Mutations in an antibody Fv against translation initiation factor IF-1

The target is translation initiation factor IF-1 from the Patescibacteria group: MSDQKQKEDGTIIDALPDTKFKVKLNDGREILAYLAGKMRINYIKVMIGDKVTLELSPDGTKGRIIFRK

The starting Fv is numbered sequentially along each chain, with H: marking heavy-chain residues, L: light-chain residues and no prefix the target's: VH: QVQLQQSGPGLVKPSQTLSLTCGISGDSITSLDSKWNWLRQSPSRGLEWLGRTYYLYKWRNDYAVSMKSRITINPDTSRNQFSLQLNSVTPEDTAVYYCARLYLLDEENLVFAFDVWGRGTLVTVSS VL: QSVLTQPPSASGTPGQRVTISCSGSSSLSGIKYINWYQQVPGKPPKLLIYYNSKRPSGVSDRFSGSKSGTSASLAISGLQSEDEADYYCEAYDGSLRAQVFGGGTKLTVL

Backbone model:
Amino acid sequence: MSDQKQKEDGTIIDALPDTKFKVKLNDGREILAYLAGKMRINYIKVMIGDKVTLELSPDGTKGRIIFRK
Amino acid sequence: QVQLQQSGPGLVKPSQTLSLTCGISGDSITSLDSKWNWLRQSPSRGLEWLGRTYYLYKWRNDYAVSMKSRITINPDTSRNQFSLQLNSVTPEDTAVYYCARLYLLDEENLVFAFDVWGRGTLVTVSS
Amino acid sequence: QSVLTQPPSASGTPGQRVTISCSGSSSLSGIKYINWYQQVPGKPPKLLIYYNSKRPSGVSDRFSGSKSGTSASLAISGLQSEDEADYYCEAYDGSLRAQVFGGGTKLTVL
């Protein structure tokens, strides 16, 4: 099975409607990411340029932002 | 509601190229939450994923390792459809072929599933 | 060979509860979730369960699913004749960058 980590780091490069974001992962991939519900409930906001930690879908094409660094 | 409409010939001679088309209604082929897949099914092999195309800021493809040397899946944005081309077919490629949408059903948990399927096309490879 | 293993057949009588297993090899220990599909003869597969246990709209609550580690189970309670179908589990395999299906289970209602 793959050795890929469940979590990855990236930088927000665009803000999209409905709390979605374009994120550039440290390996250069650009993905669509969603702000995790726990962050929304706690009113934690992110903006373009923020460094974030994400959980990725199994195929690595979608992410859930779980921390703002 | 999303529907998939398959078309293409049901008989192909050995060594030729199998070519199928899947039209999409109710969704856009460029939807960021959708991936467009071809699968096939035969008694001996069961249900087998062949590959996909999808748009995520650029067009991307994933192909089954067993098929990589022979398969091409292309989008056609102007007609909102995608195609399958499988080169150099043999009788072992005889199967019912399906197109299907792999859709992000649960954004919070990042879950994809095949939620919409075409009706299937029986393709027979025979002299 | 299939990386998801299902029994080739299962059976029950009307009203009974039946379970169908799906297990991955140790090479698939990173499987995050399993989906299940029902295929009635002559028709395409239909999504039955996603994310191990969730039902899409229109699927009876007689169908339930669970997952523990690399093993998953589909349960059908109150078995009915129209439940006679093939059942497939499915997952994403990160090492193959591919969707993979179990071999399928033919359910017979006696």

All structures and binding changes described here are computed predictions, not measurements.

The first design changes H:leucine 56 to valine in CDR-H2, and predicted binding is far weaker. H:Leu56 rests against target Thr61, whereas the variant cannot be placed reliably on the target. The shorter, beta-branched side chain may fit poorly, but the contacts do not explain so large a loss.

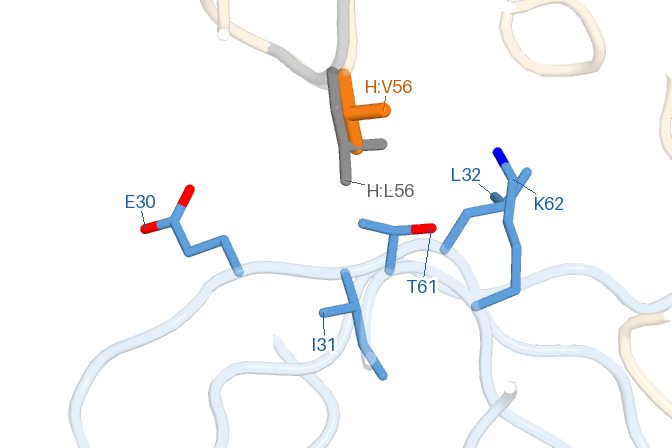
H:Leu56 to valine, overlaid on the starting pose near Glu30, Ile31, Leu32, Thr61 and Lys62, with the old side chain gray, the new one orange and target residues blue. Here and below, any dashes link polar atoms that lie close in one sampled model; only those that persist from model to model count as bonds in the text.

Mutating L:glycine 30 to phenylalanine together with L:glycine 94 to glutamine is predicted to be severely damaging. Neither glycine, in CDR-L1 and CDR-L3 respectively, touches the target consistently, and the variant's binding mode is uncertain. Added bulk could disturb a loop, although the two effects cannot be separated.

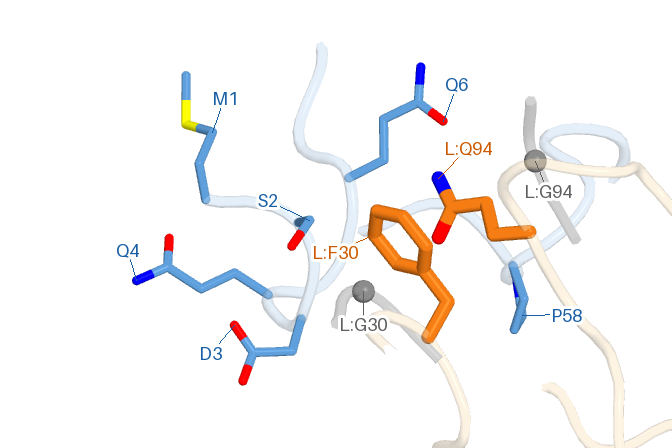
L:Gly30 to phenylalanine and L:Gly94 to glutamine, with target Met1 to Gln4, Gln6 and Pro58.

With H:leucine 32 to valine and L:serine 27 to valine, computed binding goes down. H:Leu32 in CDR-H1 lies against target Leu32 and hydrogen-bonds through its backbone to Lys62, while L:Ser27 has no stable contact. No dependable complex emerges, so a loss of leucine's hydrophobic reach is only a possible cause.

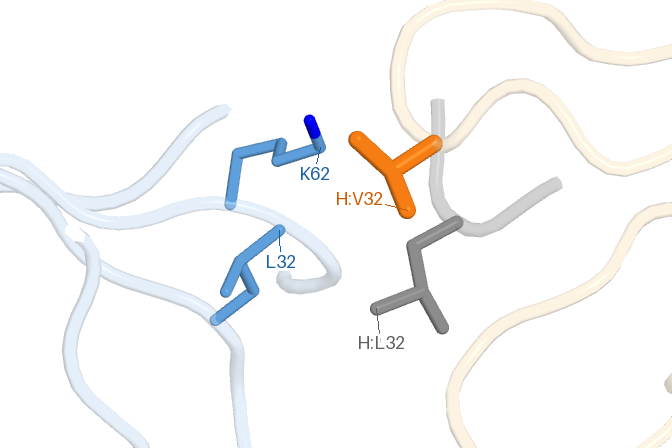
H:Leu32 to valine beside target Leu32 and Lys62.

The modelled interaction gets stronger when L:glycine 94 to arginine is combined with L:glutamine 99 to tyrosine. These CDR-L3 positions previously make no lasting contact. Now L:Arg94 lies along Gln6 and L:Tyr99 hydrogen-bonds to Asp59, which also gains a salt bridge from H:Arg52. H:Tyr54 and H:Leu56 leave Thr61. Fuller engagement of the acidic Asp59 may contribute, but neither mutation is tested alone. This design becomes the current lead.

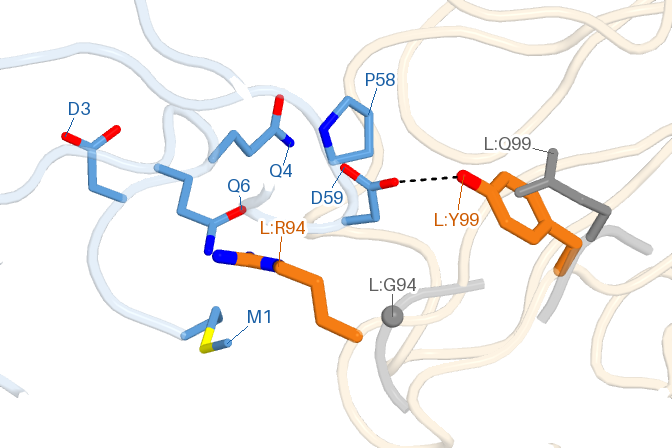
L:Gly94 to arginine and L:Gln99 to tyrosine, with target Gln6, Pro58 and Asp59.

Changing H:tyrosine 57 to isoleucine leaves predicted binding about the same. The CDR-H2 tyrosine covers Leu16 and Lys22, while isoleucine covers Lys22 and Glu30. A nonpolar side chain without a ring apparently serves equally well against these target strands. The current lead stays.

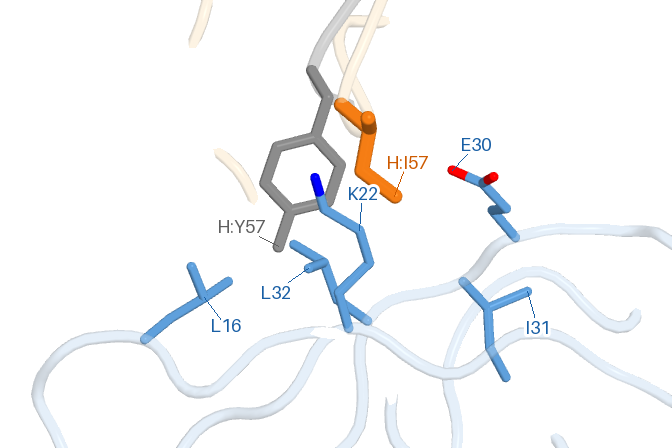
H:Tyr57 to isoleucine near target Leu16, Lys22 and Glu30.

H:phenylalanine 112 to glutamine, in CDR-H3, is predicted to be advantageous. The ring sits against Ser57 and Lys62, and the amide replacing it hydrogen-bonds to Asp59. Meanwhile H:Asp33 moves from Lys62 to Lys20 and Tyr34, and H:Lys35 loses its salt bridge to Asp59. A polar group probably suits this charged loop better than a phenyl ring does. The mutation joins the current lead.

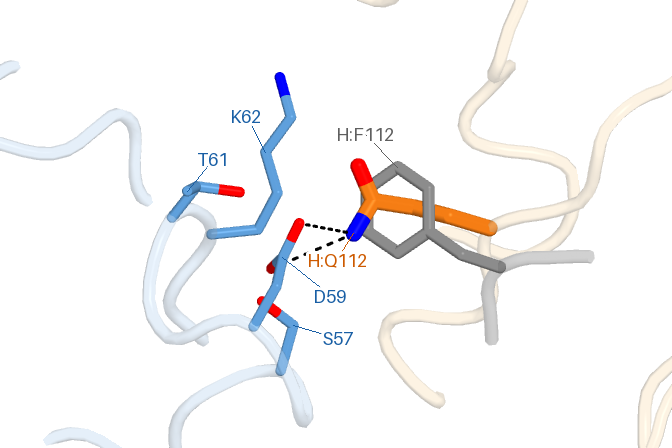
H:Phe112 to glutamine among target Ser57, Asp59, Thr61 and Lys62.

Computed binding goes up with L:lysine 32 to glycine. The CDR-L1 lysine leans on Pro58, whereas glycine only grazes Pro58 and Asp3. No new bond accounts for the gain, which may reflect less crowding or a more adaptable loop. Glycine is carried forward.

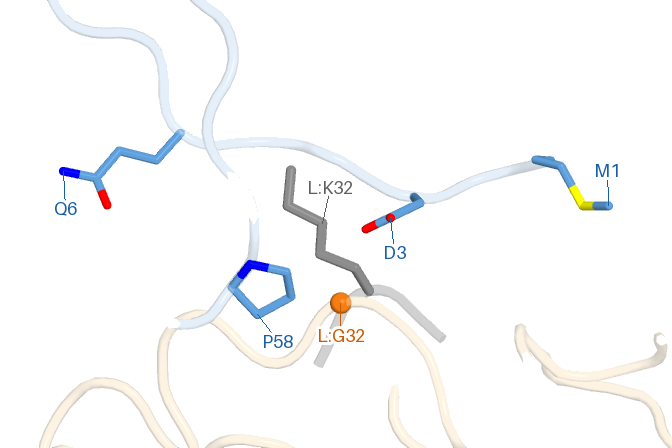
L:Lys32 to glycine near target Asp3 and Pro58.

Substituting H:arginine 60 to tyrosine in CDR-H2 produces no appreciable change in the modelled interaction. Arginine forms a salt bridge with Glu30 but lies near the like-charged Lys22. Tyrosine hydrogen-bonds to both and rests on Glu30. Losing an attraction and a repulsion together may even out, and arginine is retained.

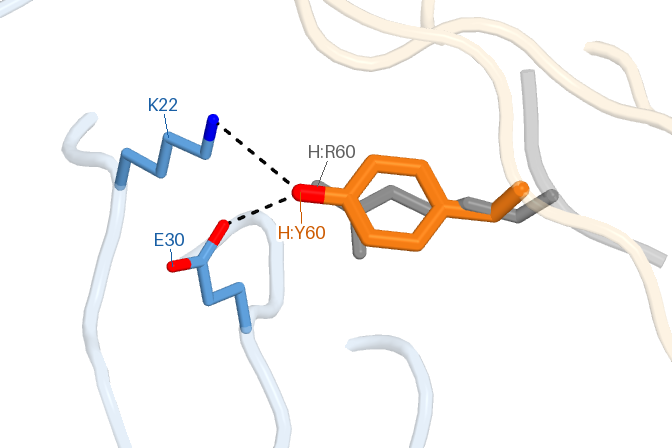
H:Arg60 to tyrosine beside target Lys22 and Glu30.

The pairing of H:leucine 56 to glutamine with H:leucine 110 to aspartate makes predicted binding much weaker. In the current lead, H:Leu56 contacts Ile31 and Leu32, and H:Leu110 in CDR-H3 nestles among Tyr34, Leu56, Ser57, Lys62, Gly63 and Arg64. The variant has no trustworthy placement. Putting a charge into the enclosed site at H:110 is a plausible cause, though glutamine may share the blame.

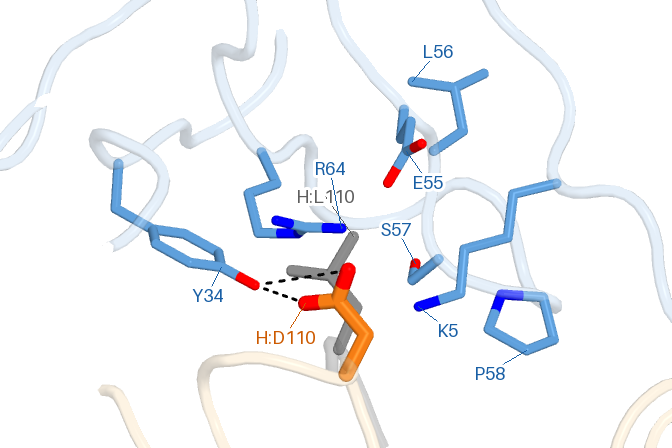
H:Leu110 to aspartate, with target Tyr34, Leu56, Ser57 and Arg64.

Predicted binding is stronger for H:tyrosine 57 to phenylalanine plus L:asparagine 52 to phenylalanine. Without the hydroxyl, H:57 gives up a hydrogen bond to Asp14, keeps Leu16 and Lys22, and adds Ile31 and Leu32. In CDR-L2, L:Phe52 reaches Met1 and Asp3, where asparagine has no regular partner. H:Lys35 also regains its salt bridge to Asp59. Either ring could help by covering nonpolar surface, and both enter the current lead.

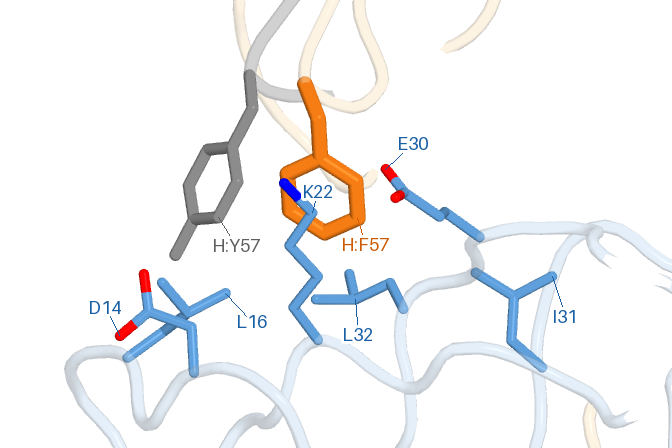
H:Tyr57 to phenylalanine near target Asp14, Leu16, Lys22, Ile31 and Leu32.

H:leucine 56 to serine is predicted to be tolerated, with essentially unchanged binding. By now the leucine merely brushes Glu30, Ile31, Leu32 and Thr61, and serine brushes Leu32, so there seems little packing to lose. The earlier valine result may therefore reflect side-chain shape or the different background. The current lead keeps leucine.

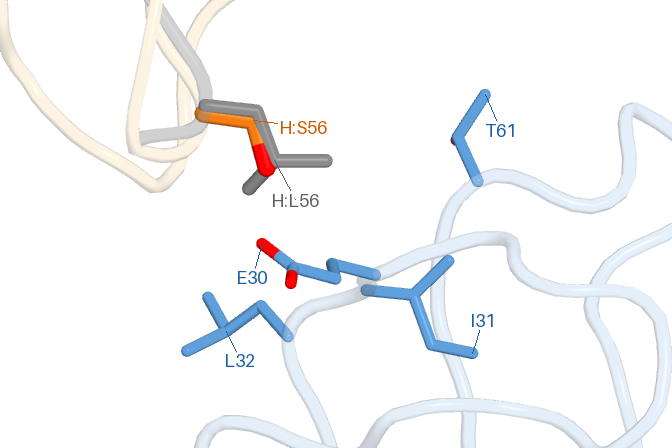
H:Leu56 to serine near target Glu30, Ile31, Leu32 and Thr61.

The modelled interaction gets weaker with H:lysine 35 to glutamate in CDR-H1. Lysine pairs with Asp59 and hydrogen-bonds to Thr61, despite the nearby Lys62. Glutamate pairs with Lys62 instead, but faces the negative Asp59 and loses Thr61. The hydrogen bonds from H:Gln112 to Asp59 and from the H:Leu32 backbone to Lys62 also disappear. The new salt bridge apparently fails to compensate, and lysine stays.

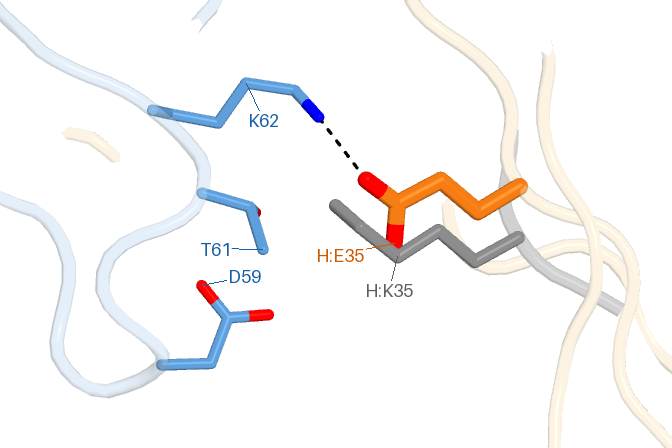
H:Lys35 to glutamate among target Asp59, Thr61 and Lys62.

Computed binding holds steady for H:leucine 104 to tyrosine in CDR-H3. Leucine touches Tyr34, while tyrosine hydrogen-bonds to Thr61 and lies against Lys62. H:Asp33 and H:Glu107 gain salt bridges to Lys62, but the hydrogen bonds from H:Asp33 to Tyr34 and from H:Leu32 to Lys62 are lost. This looks like an even trade and is not adopted.

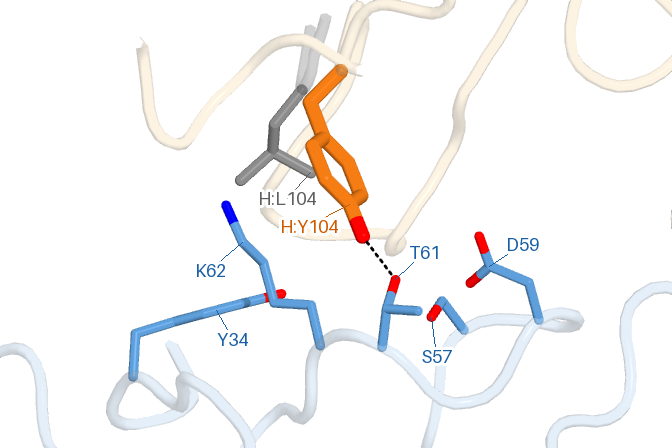
H:Leu104 to tyrosine with target Tyr34, Thr61 and Lys62.

When H:lysine 35 to glutamate accompanies H:leucine 56 to serine, predicted binding roughly matches the current lead. Glutamate again pairs with Lys62 near Asp59, and H:Gln112 and H:Leu32 again lose their hydrogen bonds. Here, however, H:35 keeps its bond to Thr61, and H:Asn109 gains a backbone bond to Lys5. Serine barely reaches the target, so it may offset the charge reversal indirectly. Neither mutation is kept.

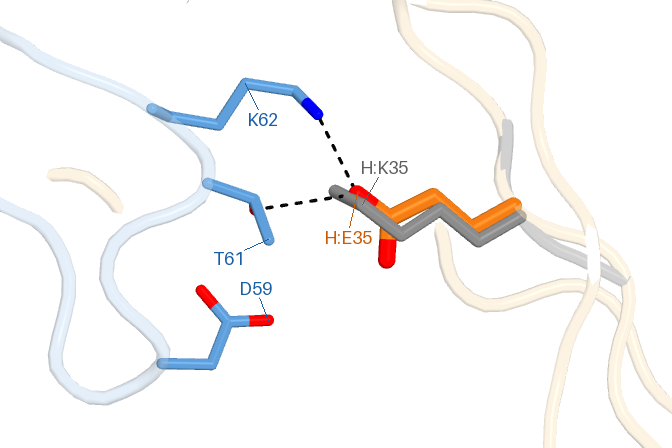
H:Lys35 to glutamate in the double mutant, with target Asp59, Thr61 and Lys62.

L:isoleucine 31 to methionine, in CDR-L1, is predicted to be neutral. Isoleucine contacts Met1 and shares a backbone hydrogen bond with Ser2, whereas methionine only skims both. H:Asn109 gains a backbone bond to Lys5, perhaps balancing the looser hold on the N terminus. Isoleucine remains.

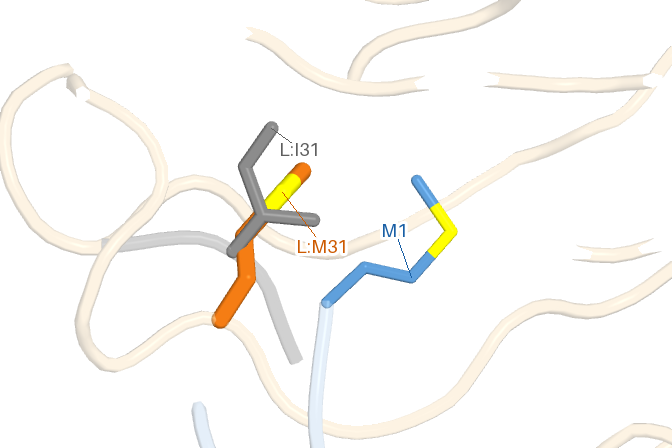
L:Ile31 to methionine beside target Met1.

The best design overall carries H:Phe57, H:Gln112, L:Gly32, L:Phe52, L:Arg94 and L:Tyr99, and its predicted binding is far stronger than at the start, with a confidently modelled interface: VH: QVQLQQSGPGLVKPSQTLSLTCGISGDSITSLDSKWNWLRQSPSRGLEWLGRTYYLFKWRNDYAVSMKSRITINPDTSRNQFSLQLNSVTPEDTAVYYCARLYLLDEENLVQAFDVWGRGTLVTVSS VL: QSVLTQPPSASGTPGQRVTISCSGSSSLSGIGYINWYQQVPGKPPKLLIYYFSKRPSGVSDRFSGSKSGTSASLAISGLQSEDEADYYCEAYDRSLRAYVFGGGTKLTVL

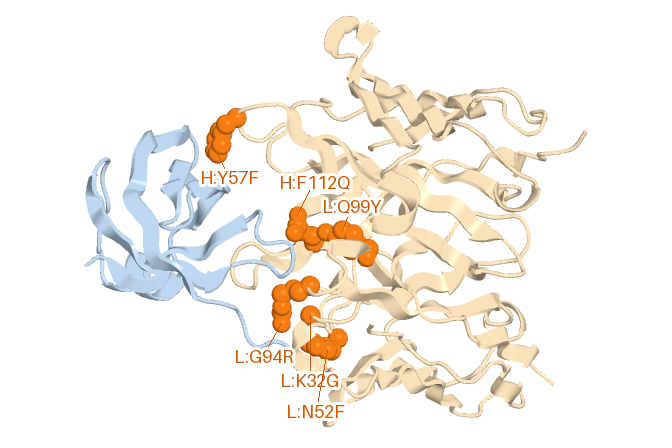
The final complex, with the target pale blue, the binder pale orange and side chains that differ from the start shown as orange spheres.

The predictions favor a binder that surrounds target Asp59 with hydrogen-bond donors and positive charge, supplied by H:Lys35, H:Arg52, H:Gln112 and L:Tyr99. Neighboring Pro58 is covered by L:Tyr33, L:Tyr92 and L:Arg94, with glycine preferred to lysine at L:32. Acidic H:Asp33 and H:Glu108 meet Lys20 and Arg64. Nonpolar side chains carry much of the rest: H:Leu110 between target Leu56 and Arg64, H:Leu32 on target Leu32, H:Phe57 across Leu16, Lys22, Ile31 and Leu32, and L:Phe52 at Met1. Positions H:60, H:104 and L:31 accept the alternatives tried without predicted gain.

The predictions argue against valine at H:56, at least in the starting background, and against glutamate at H:35 on its own. Aspartate at H:110, valine at H:32 and phenylalanine at L:30 also warrant caution, although each is tested only alongside another mutation.